Redesigning a minibinder against a plant glutaredoxin domain

The target is a glutaredoxin domain-containing protein from the rosids, and the sequence used may be just one domain of it. The site is a mostly helical surface formed by two separate stretches of the chain.

Target sequence: MEKISNLLEDKPVVIFSRSSCCMSHTIKSLISGYGANPTVYELDEMSNGPEIERALVELGCKPTVPAVFIGQQLIGGANQLMSLQVRNQLASLLRRAGAIWI

The starting minibinder, 91 residues long: SLSAKEQFALVVRIMKDARRRLKGLPKDASLKEILRALREAAVKNGAHLLSRTTRKLIKMIGKAMKSKKMALDEAKSFIKDAEEQLSIMAN

Every structure and outcome here comes from computation, and no affinity has been measured. Each variant is built on the best design so far, the incumbent, and compared with it.

The I61->E variant's predicted grip on the target is far looser than before. Binder I61, in helix 3, only grazes target T26, yet with glutamate there the complex cannot be modelled reliably. A likely reason is that a charge is costly among nonpolar neighbours, where it loses water without gaining a partner.

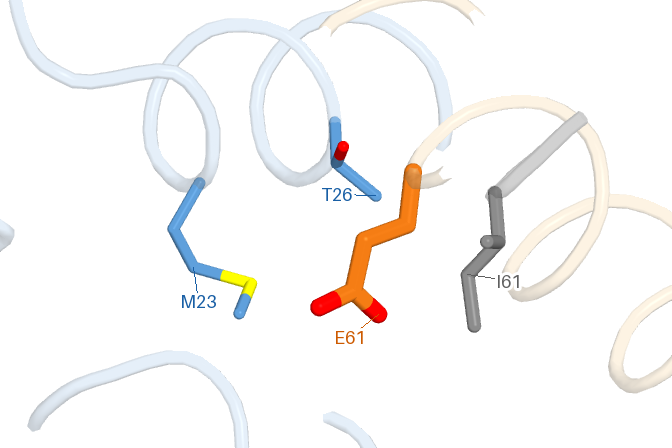
I61->E near target M23 and T26, with the old side chain gray, the new one orange and target residues blue. Dashes in these pictures mark polar contacts in a single prediction; a bond that most other predictions lack is treated as absent in the text.

F78->W probably impairs binding. The helix 4 phenylalanine rests against target C22 and M23, and tryptophan keeps both contacts while reaching target T26. The larger ring may fit less comfortably despite touching more, and the starting design stays.

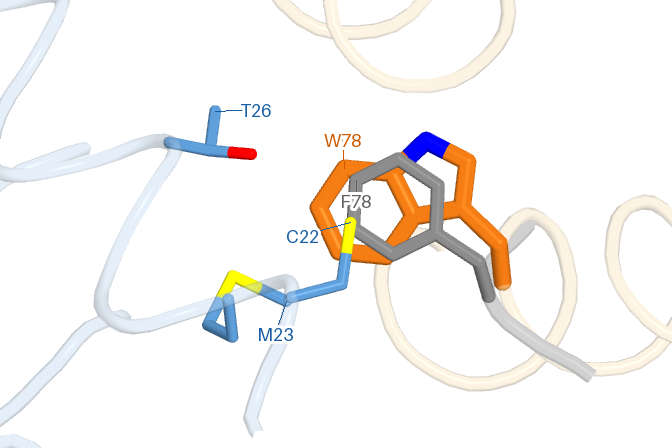
F78->W beside target C22, M23 and T26.

A18->I/Q85->E: a much worse binder, by prediction. Binder A18, in helix 1, has no lasting target contact, while binder Q85, in helix 4, lies against target M82. The variant has no dependable placement. Crowding within the binder or the new charge could be responsible, but the two cannot be separated here.

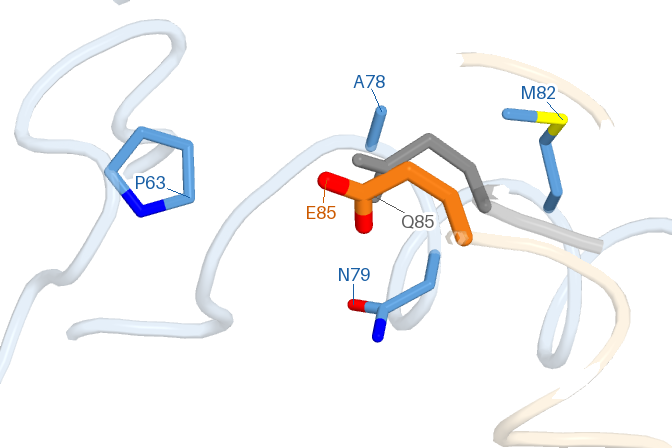
Binder Q85->E with target P63, A78, N79 and M82.

Expected effect on affinity, I88->E/M89->Q: strongly detrimental. Binder I88, at the end of helix 4, brushes target N79, and loop residue M89 leans on target N79 and S83. Making both polar leaves the docking uncertain, perhaps because this end of the binder loses useful nonpolar cover.

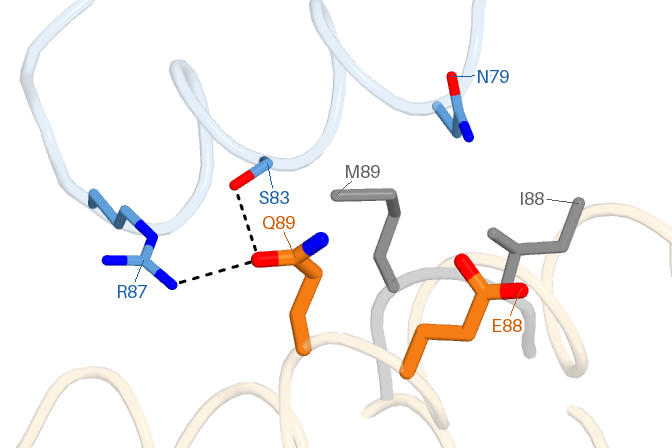
I88->E/M89->Q near target N79, S83 and R87.

The predicted effect of F8->L on binding is roughly neutral. In helix 1, phenylalanine covers target S83 and V86, whereas leucine reaches only V86. Binder D81 and Q85 gain contacts with target M23 and N79 respectively, while binder K68 loses its hydrogen bond to the target S19 backbone. These changes may cancel, and the replacement is not kept.

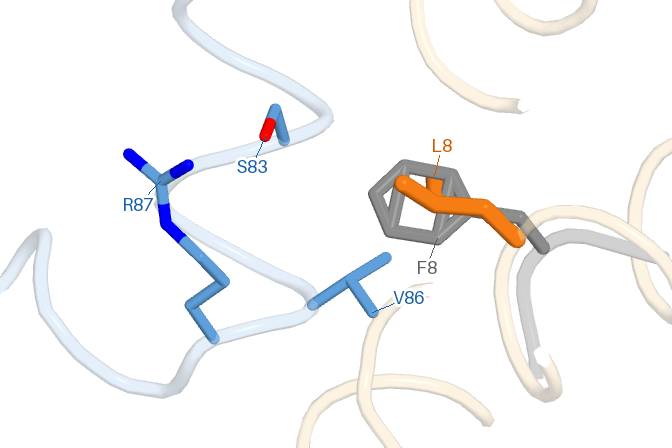
F8->L facing target S83, V86 and R87.

The Q7->F/F8->W/K56->R/D81->T variant's modelled grip is much looser than the incumbent's. Of the original residues, only F8 sits firmly on the target. Binder Q7 skims target V86, K56 the area around target Y34, and D81 target M23. No trustworthy arrangement emerges afterwards. Adjacent large rings might crowd helix 1's contact face, though any of the four replacements could contribute.

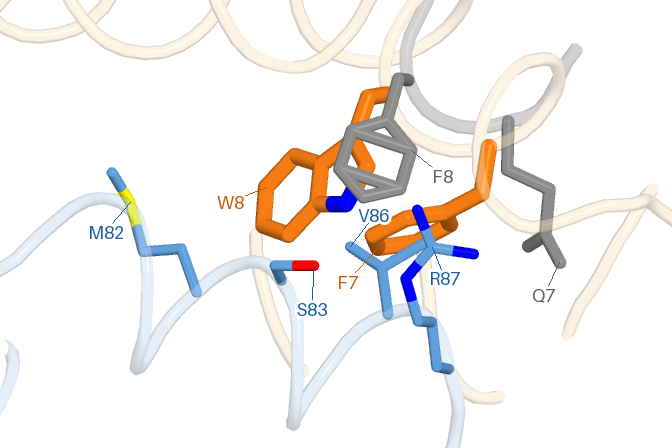
Q7->F/F8->W, laid onto the earlier design's pose, with target M82, S83, V86 and R87.

F8->V/F78->S probably weakens binding. Valine keeps target V86 but loses S83, and serine keeps target C22 but loses M23. The binder K68 hydrogen bond also goes. New contacts form with target T26, A78 and M82, but apparently do not repay the loss of two aromatic rings.

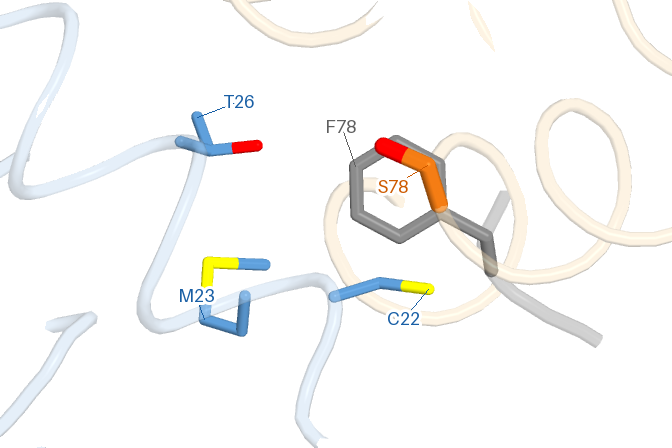
F78->S beside target C22, M23 and T26.

T54->L: a far worse predicted binder. This helix 3 threonine makes only glancing contact with target V86, and the leucine variant finds no convincing fit. Light contact need not mean spare room: leucine may be too bulky, or the threonine hydroxyl may matter.

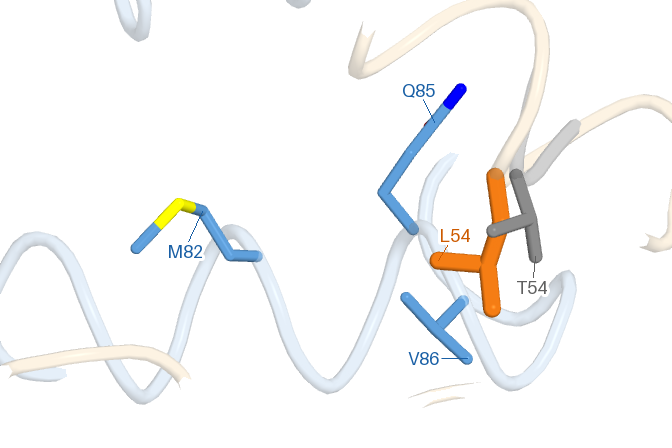
T54->L, laid onto the earlier design's pose, with target M82, Q85 and V86.

Expected effect on affinity, E74->Q: beneficial. The helix 4 glutamate just reaches target C22, while glutamine has no persistent target contact. Elsewhere, binder Q85 settles against target N79. The contacts explain little, though removing a negative charge at the interface's edge may help. This variant becomes the incumbent.

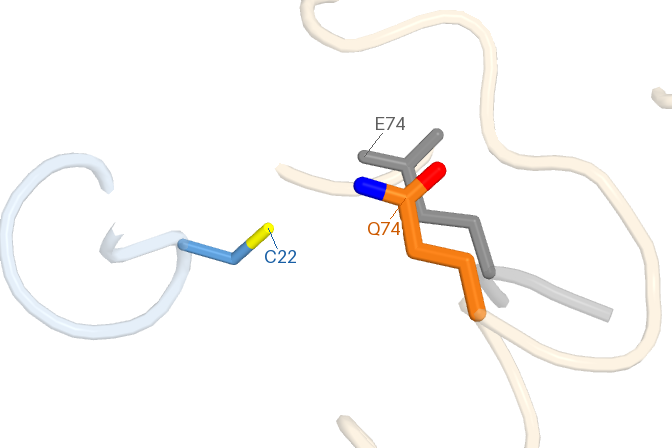
E74->Q near target C22.

The computed effect of F8->E/L57->Y/K68->L/F78->L on binding is strongly negative. All four originals touch the target: F8 at S83, V86 and R87, L57 at M82, K68 at C22 and H25, and F78 at C22 and M23. The variant cannot be placed with confidence. A charge against nonpolar target V86 is one suspect, and a bulky tyrosine against target M82 is another.

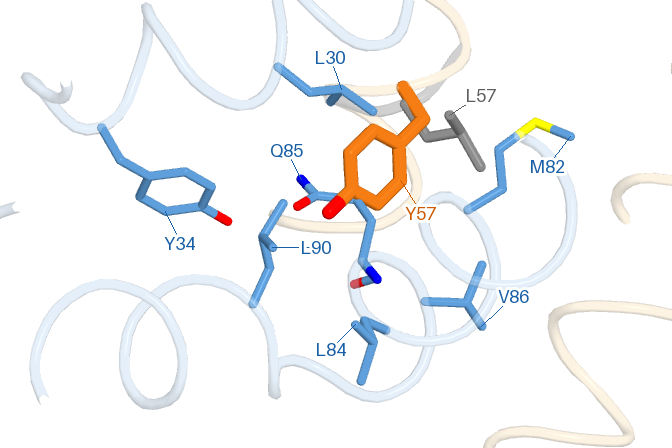
L57->Y, laid onto the earlier design's pose, among target residues including L30, Y34, M82 and Q85.

The T53->K variant's predicted hold on the target is looser than before. Early in helix 3, threonine hydrogen-bonds with target Q85, both through its own backbone and to that residue's backbone. Lysine keeps the former bond and lies against target Q85 and N88, but loses the latter. In this pose, that loss may outweigh a new contact between binder T54 and target V86.

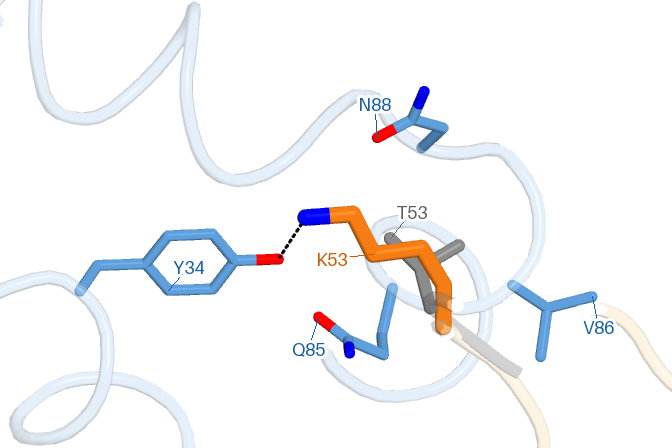
T53->K with target Y34, Q85, V86 and N88.

S51->V probably impairs binding severely. The loop serine lightly touches target V86, valine makes no steady contact, and binder T54 moves against V86. These small changes do not explain so large a drop. Possibly the loop needs a small or hydrogen-bonding side chain.

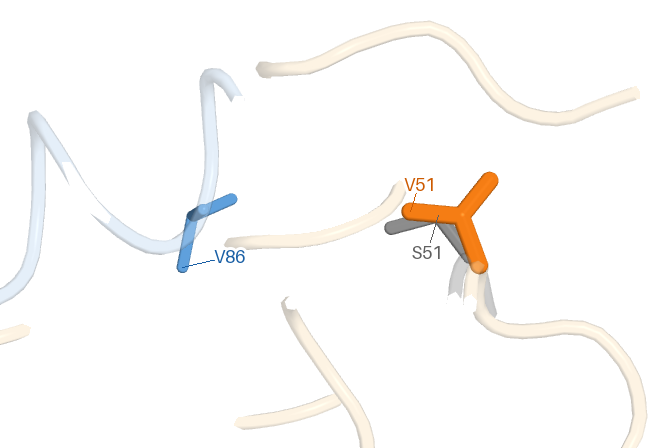
S51->V near target V86.

F8->L/M15->F: a better binder, as modelled. Leucine again touches only target V86, giving up S83 and R87, and binder T54 gains contact with V86 too. Position 15, also in helix 1, has no stable target contact before or after. Since F8->L alone is neutral in the starting design, F15 may help through internal packing, but it is not tested alone. Both replacements join Q74 in the incumbent.

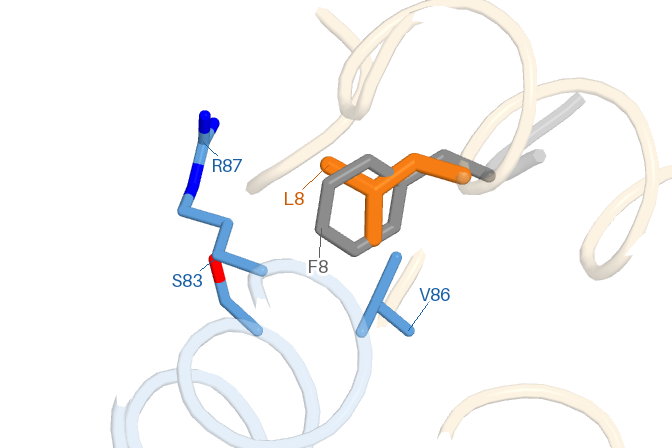
F8->L against target S83, V86 and R87.

Expected effect on affinity, L57->M/A82->R: strongly detrimental. Binder L57, in helix 3, sits on target M82, and binder A82, in helix 4, grazes target M23 and M82. The variant yields no reliable complex. A long, charged arginine seems ill suited to a spot beside two methionines, although the change at 57 may share the blame.

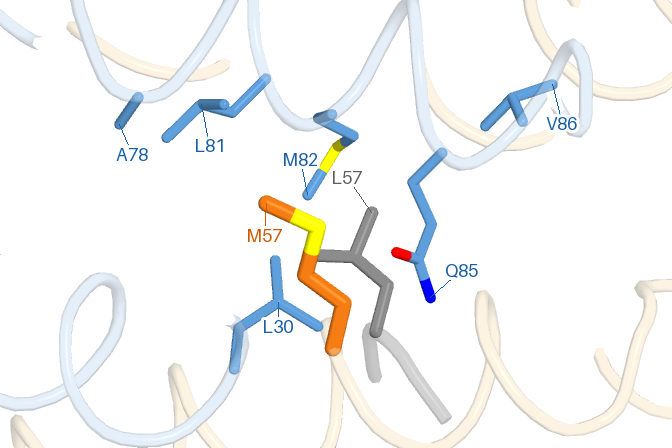
L57->M among target residues including L30, M82, Q85 and V86.

The predicted effect of L57->V/I61->F on binding is about neutral, although the binder shifts. Valine touches target L30 and Q85 as well as M82. Phenylalanine spreads over target M23, T26, L30, A78 and M82, where isoleucine only skims the first two. Binder Q7 and T54 gain hydrogen bonds, but binder T53 loses its links to target Q85 and N88. It looks like an even trade, and the incumbent stays.

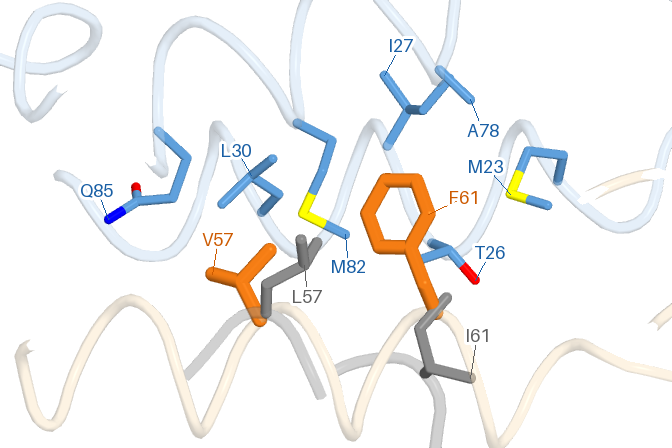
L57->V/I61->F with target residues including M23, T26, L30 and M82.

The R19->K/L31->Q/T53->K/Q85->E variant's predicted grip is tighter than before, and all four replacements are carried forward. Binder positions 19 and 31, in helices 1 and 2, have no regular target contact either way. The pose shifts, and binder K53 leaves threonine's partners to hydrogen-bond with the target G33 backbone and lie along target Y34. Binder E85 exchanges glutamine's contacts at target A78, N79 and M82 for a hydrogen bond to target S83 and a salt bridge with target R87.

Meanwhile, binder Q7 engages target V86 and N88, and binder K68 and F78 release target C22. T53->K and Q85->E each appear in an earlier losing variant, so their value seems to depend on context, here a pose that offers both new partners. No single replacement can take the credit.

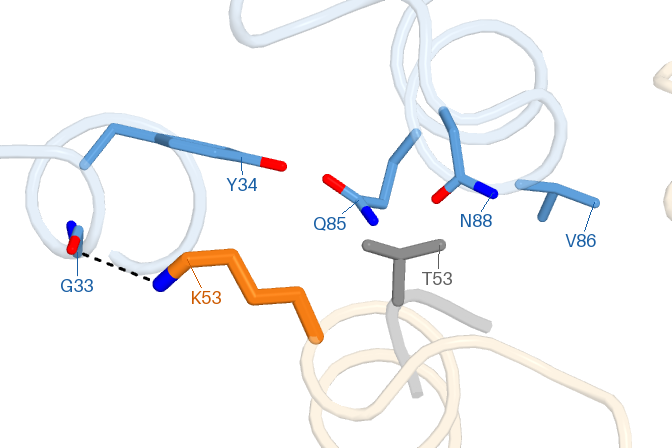
T53->K with target G33, Y34, Q85, V86 and N88.

A4->S/L8->F/M65->Q/S77->N probably weakens binding greatly. In helix 1, serine loosens alanine's contact with target R87, and phenylalanine keeps target S83 and V86 but loses R87. Loop position 65 stays marginal, while asparagine in helix 4 forfeits serine's hydrogen bonds to target N79. Binder Q7 and S51 also lose their bonds to target N88. The thinner polar network plausibly explains the drop.

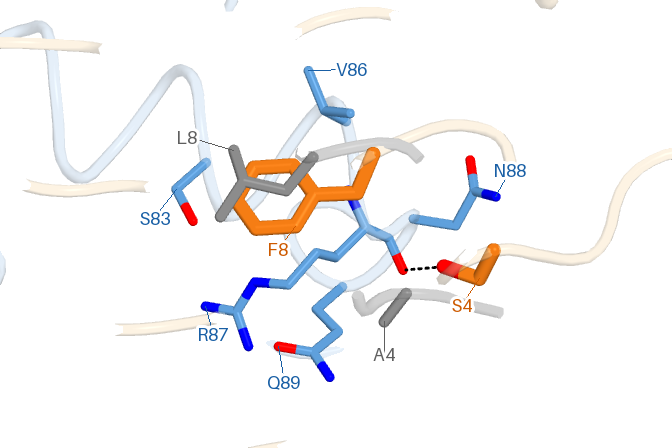
A4->S/L8->F near target S83, V86, R87, N88 and Q89.

The best design overall carries F8->L/M15->F/R19->K/L31->Q/T53->K/E74->Q/Q85->E. It is predicted to bind far better than the start, and its interface is modelled with confidence.

Final sequence: SLSAKEQLALVVRIFKDAKRRLKGLPKDASQKEILRALREAAVKNGAHLLSRKTRKLIKMIGKAMKSKKMALDQAKSFIKDAEEELSIMAN

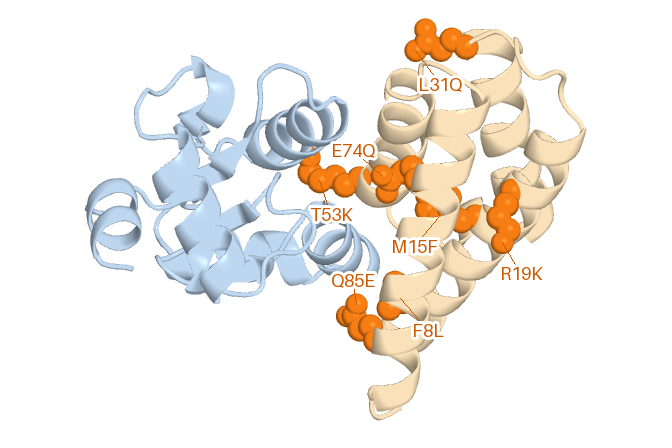
The final complex, with the target pale blue, the binder pale orange and side chains that differ from the start as orange spheres.

The predictions favor a nonpolar centre over target L30, M82 and V86. Binder L8 and V11 cover V86, binder L57 and M60 cover L30, and binder L57, I61 and F78 gather around M82. Moderate hydrophobic side chains serve well at 8, 57 and 61, with some room for exchange, while phenylalanine is preferred to tryptophan at 78.

Around that centre, they favor polar side chains with specific partners. Binder Q74, S77 and D81 hydrogen-bond to target N79, binder Q7 and S51 to target N88, and binder T54 to target Q85. In the final pose, a long lysine at binder 53 reaches target G33 and Y34, and an acid at binder 85 pairs with target R87, which binder A4 and M89 also touch.

The predictions argue against charge in the nonpolar centre, most directly at binder 61, and against larger hydrophobic residues at binder 51 and 54. They also suggest keeping K53 and E85 with the replacements that accompany them, since the same side chain can fare differently when the binder sits differently.